The target is ribonuclease VapC from Magnetospirillum.

Target sequence: MSGLVIDASVAIKWVIEESGSAAAIQLVGSAPLMAPDLIGAELTNVLWRHVAANRLGESAAQAAWQGCRAMLDRVYAHDELSGPALRMACALGHPAYDCFYLALAEQLDCPMVTADRRFHDRVADSEWRHRVTAL

Starting minibinder sequence: QSPPEKLAKIIRDYLEKIAKTKDKKEKEKLYKEFRKELQKLLEEIDEEEEKKNGDEAERFRRARQ

A model of the two together, with the target as the first chain:
């Protein structure tokens, strides 16, 4: 199945208007959108930061979270990704949470898109460079 | 009706429309319409929560008098 793994940096742009939102929405409906279930926790933290900064109310943040989740075609349990993700994190010298997305893309044999330039650049200099595209 | 039902409808309608669209300009138009409806819903939710909190604060003050 030809699909696309996306991370929280992409998904948040669907519900919070910011740079790259038009590009992020172009992904919706173009391919099956997939992510590890950790995306839920990352979205929670991102939205909380908006609430703490008085850019969004708590009830609206809850709705935005549900909106992001509803746009994903499939979410995968992260448990079986932990080994590969740890190996990738060690090889890249990069925090493991981002590597769960890369591990999922590798498992599904599909590309991933991220708006995190630091993560993108790190992966682009590695053996997994064919997996990652910058939003 | 309820905010979760309104959100589901907005997203469903958008996904159905985008699935029928390959033209980039038309997709951009659909995105703008979707964002407008989503933003309006989020603002309505914030306004309702703000009103509820104000009503609770006023009720609490009256109970102390």
């Amino acid at each position: 199945m030809s699909g696309l793994v996306i991370d929280a940096s992409v998904a948040i742009k669907w519900v919070i208007e910011e740079s790259g939102s038009a590009a992020a929405i172009q992904l919706v409906g173009s391919a099956p959108l997939m992510a590890p279930d950790l995306i839920g926790a990352e979205l929670t933290n991102v939205l909380w930061r908006h609430v703490a900064a008085n850019r969004l109310g708590e009830s609206a943040a809850q709705a935005a979270w549900q909106g992001c989740r509803a746009m994903l075609d499939r979410v995968y349990a992260h448990d079986e990704l932990s080994g590969p993700a740890l190996r990738m994190a060690c090889a890249l010298g990069h925090p493991a949470y981002d590597c769960f997305y890369l591990a999922l893309a590798e498992q599904l044999d599909c590309p991933m898109v991220t708006a995190d330039r630091r993560f993108h650049d790190r992966v682009a200099d590695s053996e997994w460079r064919h997996r990652v595209t910058a939003l | 009706q309820s905010p979760p039902e309104k959100l589901a409808k907005i997203i469903r309608d958008y996904l159905e429309k985008i699935a029928k669209t390959k033209d980039k300009k038309e997709k951009e138009k659909l995105y703008k319409e979707f964002r407008k409806e989503l933003q309006k819903l989020l603002e309505e939710i914030d306004e309702e929560e703000e009103k509820k909190n104000g009503d609770e604060a006023e009720r609490f003050r009256r109970a102390r008098q």

All structures and binding changes described here are computed predictions, not experimental observations.

## Step 1: E49T

Is E49T an upgrade over the starting design?

Result: No, it is a predicted downgrade. Glu49, on the binder's second helix, hydrogen-bonds to target Ser59. With threonine, no reliable binding arrangement emerges, perhaps because a short, neutral side chain substitutes poorly for a carboxylate.

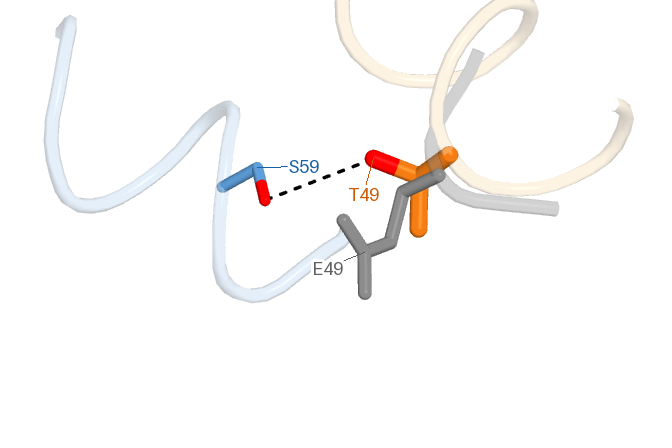
E49T beside target Ser59, with the old side chain gray, the new one orange and the target blue. Dashes in these pictures mark polar contacts in a single prediction; the text follows the consensus of the predictions, so the two can differ.

## Step 2: Y31E

Would you class Y31E as affinity-enhancing, affinity-reducing or neutral?

Result: Affinity-reducing, by prediction. Tyr31, on the binder's second helix, rests against target Ser21, Ala22 and Ile25. The variant cannot be placed with confidence, and a negative charge probably suits this largely nonpolar patch badly.

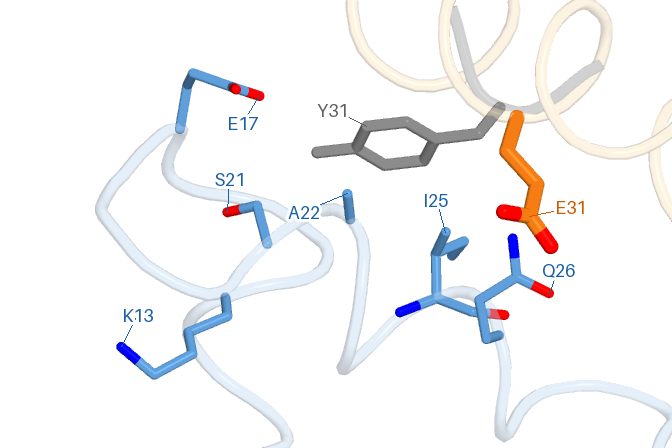
Y31E laid onto the earlier pose, near target Ser21, Ala22 and Ile25.

## Step 3: Y31L

Suppose you are considering ordering Y31L. Should it bind better or worse than the starting design?

Result: Worse; predicted binding drops. Leucine is nonpolar, like target Ala22 and Ile25, yet the binder's position becomes uncertain. Hydrophobicity alone apparently cannot replace tyrosine's reach.

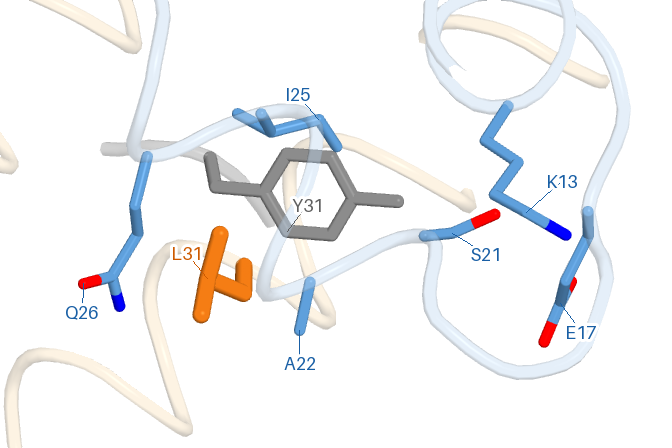
Y31L near target Ser21, Ala22 and Ile25.

## Step 4: R35K

Does R35K weaken or strengthen the association?

Result: It is predicted to weaken it. Arg35, on the binder's second helix, lies against target Glu17, forms a salt bridge with it and hydrogen-bonds to the backbone of target Trp14. Lysine keeps the charge but yields no dependable pose, suggesting that hydrogen-bond geometry matters more than charge here.

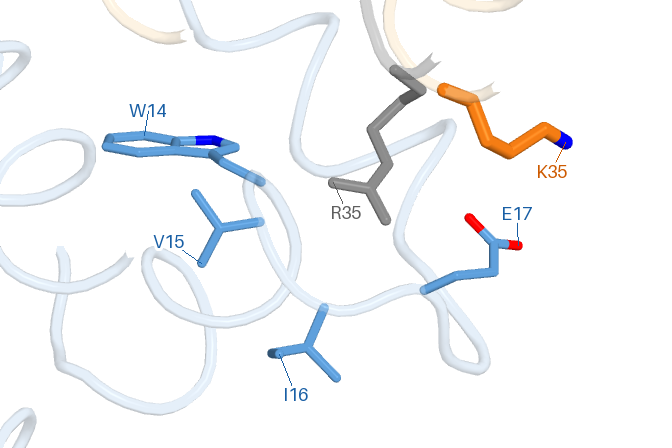
R35K beside target Trp14, Val15, Ile16 and Glu17.

## Step 5: I45V

Will I45V let the binder engage the target more strongly?

Result: No, about as strongly in the model. Ile45, on the binder's second helix, touches target Ser59, whereas the smaller valine makes no lasting contact. Binder Leu15 and Ile18 pick up target Gly67 and Val28 respectively, while binder Leu38 loses target Val15. These shifts may cancel out, and Ile45 stays.

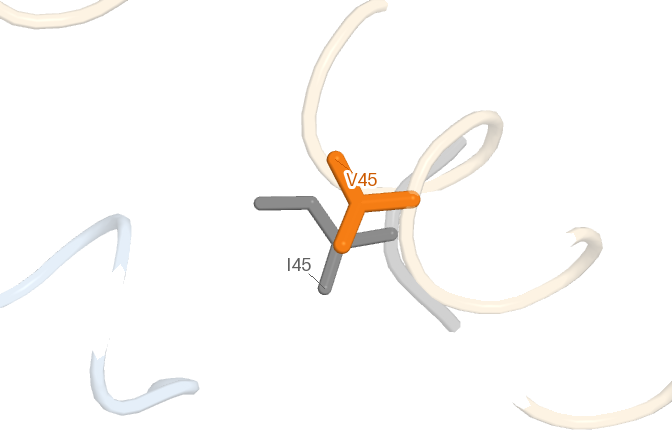
I45V with the old binder laid onto the new pose and no target residue close enough to draw.

## Step 6: Y31M

Which direction does affinity move with Y31M?

Result: Downward, as computed. Methionine is flexible but lacks tyrosine's broad face and hydrogen-bonding tip. It may cover target Ser21, Ala22 and Ile25 less well, though the complex is too uncertain to show this.

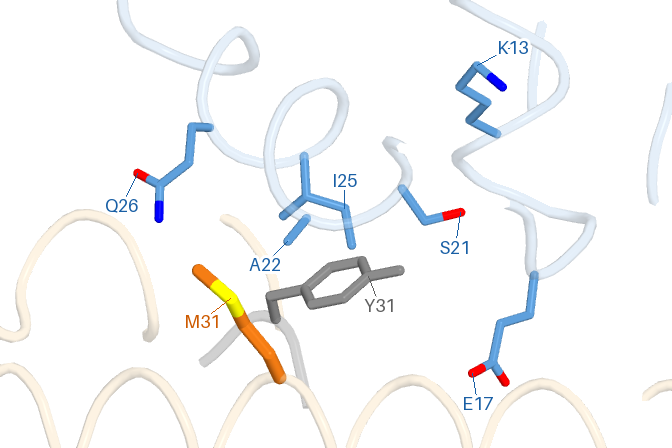
Y31M near target Ser21, Ala22 and Ile25.

## Step 7: E49K

Is E49K an upgrade over the best design so far, still the starting sequence?

Result: No, the prediction is a downgrade. Lysine reverses the charge and cannot accept a hydrogen bond from target Ser59 as glutamate can. That may be why no convincing pose appears.

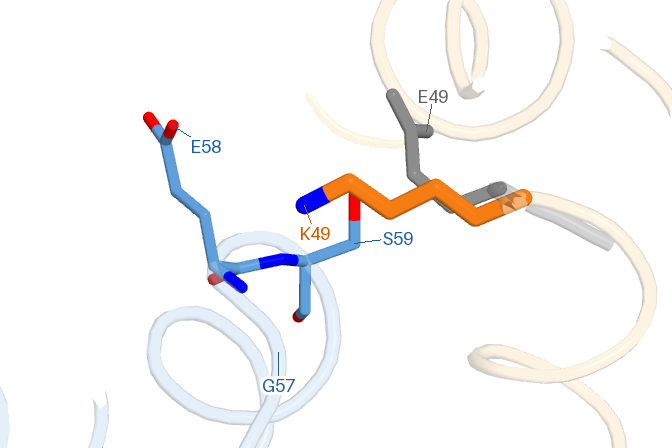
E49K laid onto the earlier pose, beside target Gly57, Glu58 and Ser59.

## Step 8: L15K

Is L15K affinity-enhancing, affinity-reducing or neutral?

Result: Affinity-enhancing, by a large predicted margin. Leu15, on the binder's first helix, only grazes target Val28. Lysine lies against Val28, hydrogen-bonds to the backbone of target Met71 and forms a salt bridge with target Asp73. Its hydrocarbon stem and charged tip seem well matched to this boundary between nonpolar and polar surface.

The binder also shifts. Its Pro4 meets target Gln66, and its Tyr31 gains packing and a backbone hydrogen bond with target Gln26. Binder Arg35 and Leu38 stop packing against target Glu17 and Val15 respectively. L15K is carried forward.

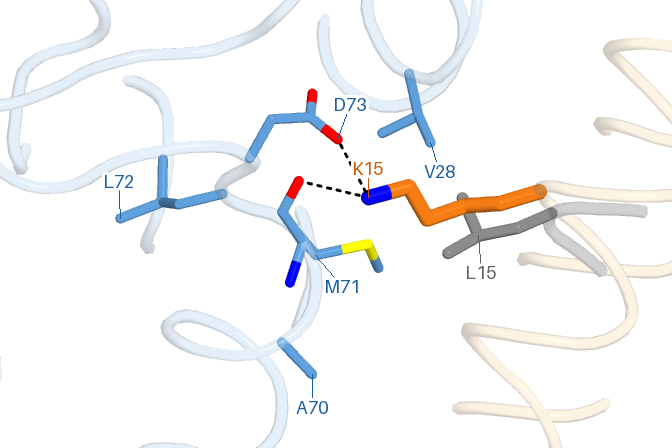
L15K among target Val28, Ala70, Met71, Leu72 and Asp73.

## Step 9: F34Y

Before ordering F34Y on top of L15K, would you expect better or worse binding?

Result: Far worse; predicted binding drops sharply. Phe34, on the binder's second helix, nestles against target Ile25 and Met71. Tyrosine keeps Ile25 and hydrogen-bonds to the backbone of target Trp14, but loses Met71.

The pose moves: binder Ile11 loses target Ala70, and binder Tyr31 trades target Gln26 for Ser21 and Ala22. Accommodating the hydroxyl seems to cost more than its new bond repays.

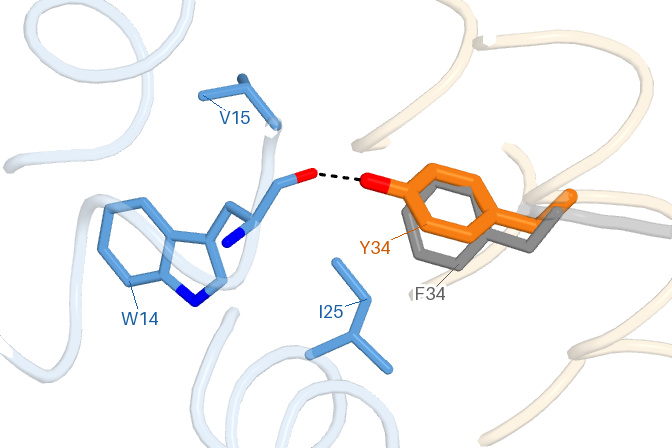
F34Y with the old binder laid onto the new pose, near target Trp14, Val15 and Ile25.

## Step 10: I11V

Does I11V weaken or strengthen the association of the L15K design with the target?

Result: It strengthens it in the prediction. On the binder's first helix, valine touches target Gly67, Ala70 and Met71 just as isoleucine does. Nearby, binder Pro4 gains target Gln62 and Ala63, and binder Leu7 gains target Ala64. The smaller side chain plausibly lets the helix settle closer. I11V joins L15K in the best design so far.

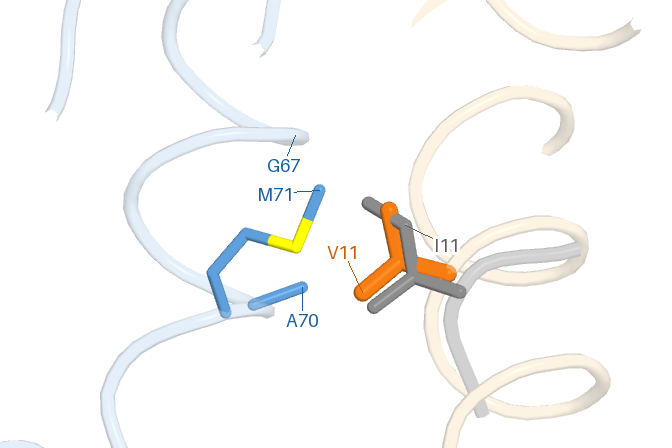
I11V against target Gly67, Ala70 and Met71.

## Step 11: D46N

Will D46N make the binder hold the target more strongly?

Result: No, predicted binding is about as strong. On the binder's second helix, aspartate and asparagine both hydrogen-bond to the backbone of target Gly57, so the charge appears dispensable. Asp46 stays.

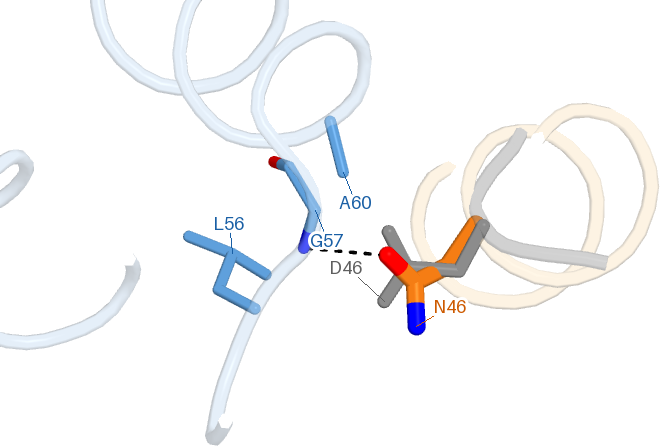
D46N beside target Leu56, Gly57 and Ala60.

## Step 12: L38F

Which way does L38F move the affinity?

Result: Steeply downward, by prediction. Leu38, on the binder's second helix, only brushes target Trp14, Ile25 and Met71. Phenylalanine presses against target Val15, Gly67 and Met71, but binder Pro4, Leu7 and Val11 lose target Gln62, Ala64 and Gly67 respectively. The ring probably acts as a wedge, lifting the first helix away.

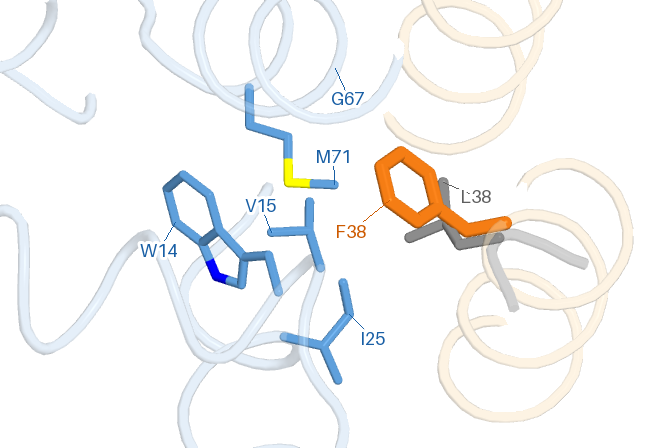
L38F among target Trp14, Val15, Ile25, Gly67 and Met71.

## Step 13: L7F

Is L7F an upgrade over the best design so far?

Result: No, it is a computed downgrade. Leu7, on the binder's first helix, covers target Ala63, Ala64 and Gly67. Phenylalanine keeps these and adds target Val15, while binder Phe34 gains target Val28 and binder Pro4 loses target Gln62. The contacts do not clearly explain the drop, although extra bulk may hinder a close fit.

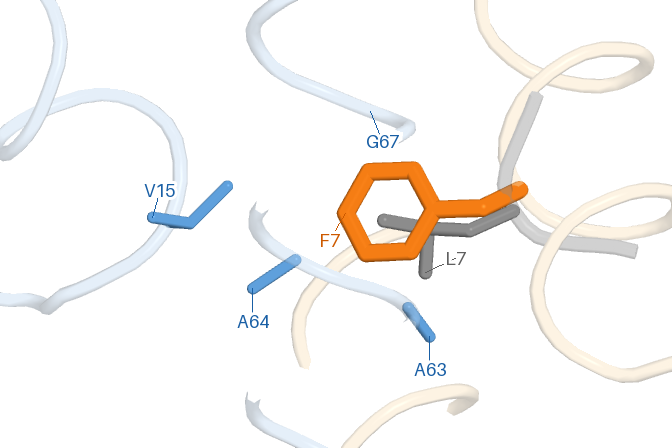
L7F against target Val15, Ala63, Ala64 and Gly67.

## Step 14: R61K

How would you classify R61K: affinity-enhancing, affinity-reducing or neutral?

Result: Neutral, as modelled. Near the end of the binder's second helix, neither side chain keeps in contact with the target, which likely explains the indifference. Arg61 stays.

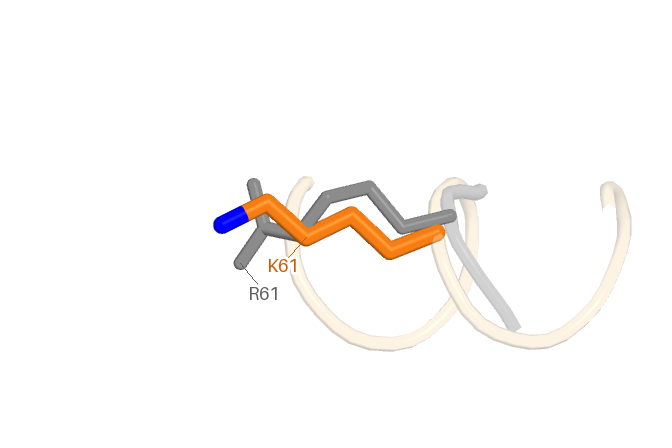
R61K, with no target residue close enough to draw.

## Step 15: R35Q

If you order R35Q, should you expect it to bind better or worse?

Result: Neither; predicted binding is about the same. Binder Arg35 now lies along target Ser21, Ala22 and Ile25 while forming its salt bridge with Glu17. Glutamine keeps Ile25 and hydrogen-bonds to Glu17, and binder Tyr31 gains target Val28. A neutral hydrogen bond seems sufficient in this pose, but the change is not kept.

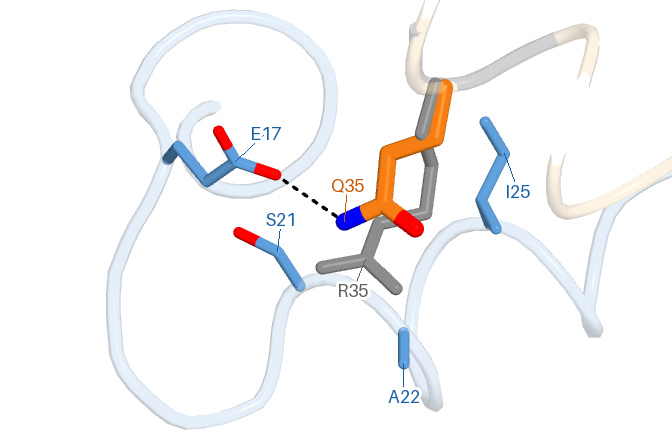
R35Q beside target Glu17, Ser21, Ala22 and Ile25.

## Step 16: Y31R

Does Y31R weaken or strengthen the association?

Result: It does neither in the model. Binder Tyr31 now rests on target Ile25 and Gln26 and hydrogen-bonds to the backbones of Gln26 and Val28. Arginine preserves that packing and the Val28 bond. Among other adjustments, binder Glu28 gains a hydrogen bond to target Gln26, while binder Lys15 loses one to target Ala70.

Like tyrosine, arginine offers reach, a flat group and a hydrogen-bond donor, which may explain the tolerance. However, glutamate, leucine and methionine were tried before the pose shifted, so the comparison is imperfect. Tyr31 stays.

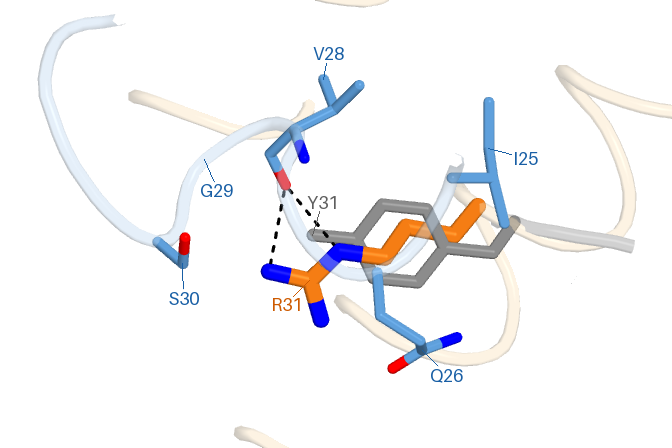
Y31R near target Ile25, Gln26 and Val28.

## Step 17: E49D

Will E49D let the binder engage the target more strongly?

Result: No, about as strongly, by prediction. Aspartate loses the packing against target Ser59 but keeps the hydrogen bonds to its side chain and backbone. Alongside the earlier threonine and lysine results, this suggests that the carboxylate matters more than length. Glu49 stays.

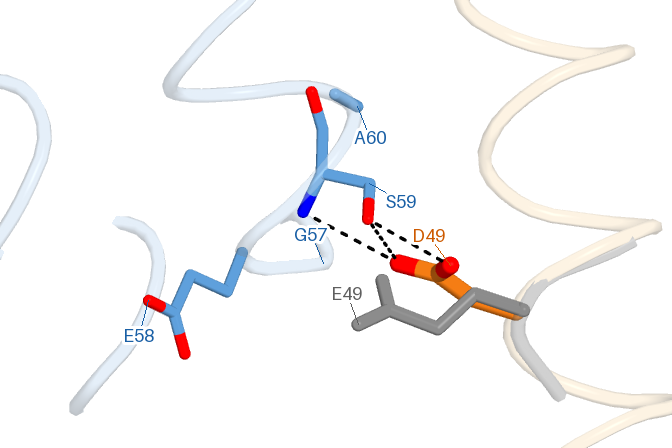
E49D beside target Gly57, Glu58, Ser59 and Ala60.

## Step 18: P4S

Where does the affinity go with P4S?

Result: Nowhere; predicted affinity stays about level. Pro4, at the start of the binder's first helix, touches target Gln62, Ala63 and Gln66. Serine keeps only Gln66, so the other contacts may reflect a close fit more than create it. Pro4 stays.

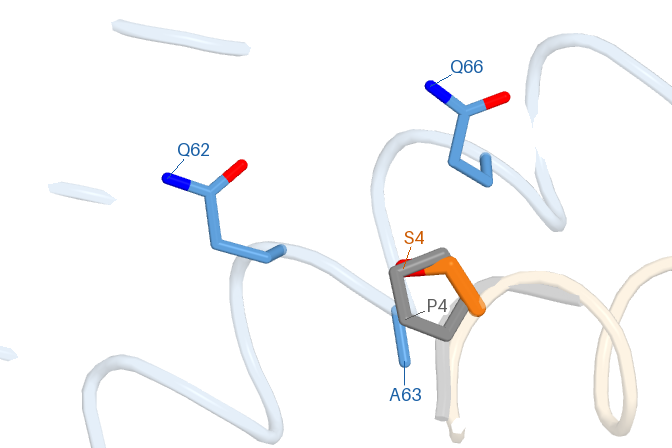
P4S near target Gln62, Ala63 and Gln66.

## What the target wants

The best design overall carries L15K and I11V. It has a confidently modelled interface and is predicted to bind far better than the start.

Final sequence: QSPPEKLAKIVRDYKEKIAKTKDKKEKEKLYKEFRKELQKLLEEIDEEEEKKNGDEAERFRRARQ

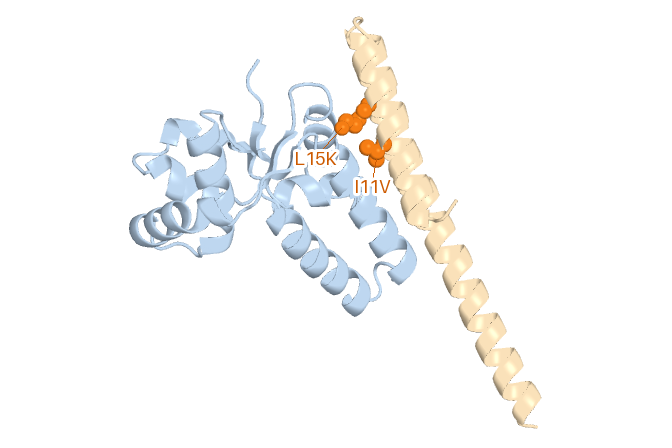
The final complex, with the target pale blue, the binder pale orange and the changed side chains, Val11 and Lys15, as orange spheres.

On the binder's first helix, the predictions favor lysine at 15, reaching past target Val28 to Asp73 and the backbone of Ala70 and Met71. They also favor modest aliphatic side chains, binder Leu7 and Val11, against the target's alanine- and glycine-rich helix.

On the second helix, they favor phenylalanine at 34 against target Ile25 and Met71, and a carboxylate at 49 for target Ser59. Position 31 appears to need a long hydrogen-bond donor, tyrosine or arginine, while arginine or glutamine at 35 can partner target Glu17. Aspartate or asparagine at 46 serves the backbone of target Gly57. Binder Gln39 and Leu42 also contact the target around Val15 but remain untested, and positions 4, 45 and 61 tolerate the changes tried.

The predictions argue against phenylalanine at binder position 7 and especially 38, and against a hydroxyl on the ring at 34. In the starting design, they also disfavor glutamate, leucine or methionine at 31, lysine at 35, and threonine or lysine at 49. Added contacts seem to help only when both helices can still sit close to the target.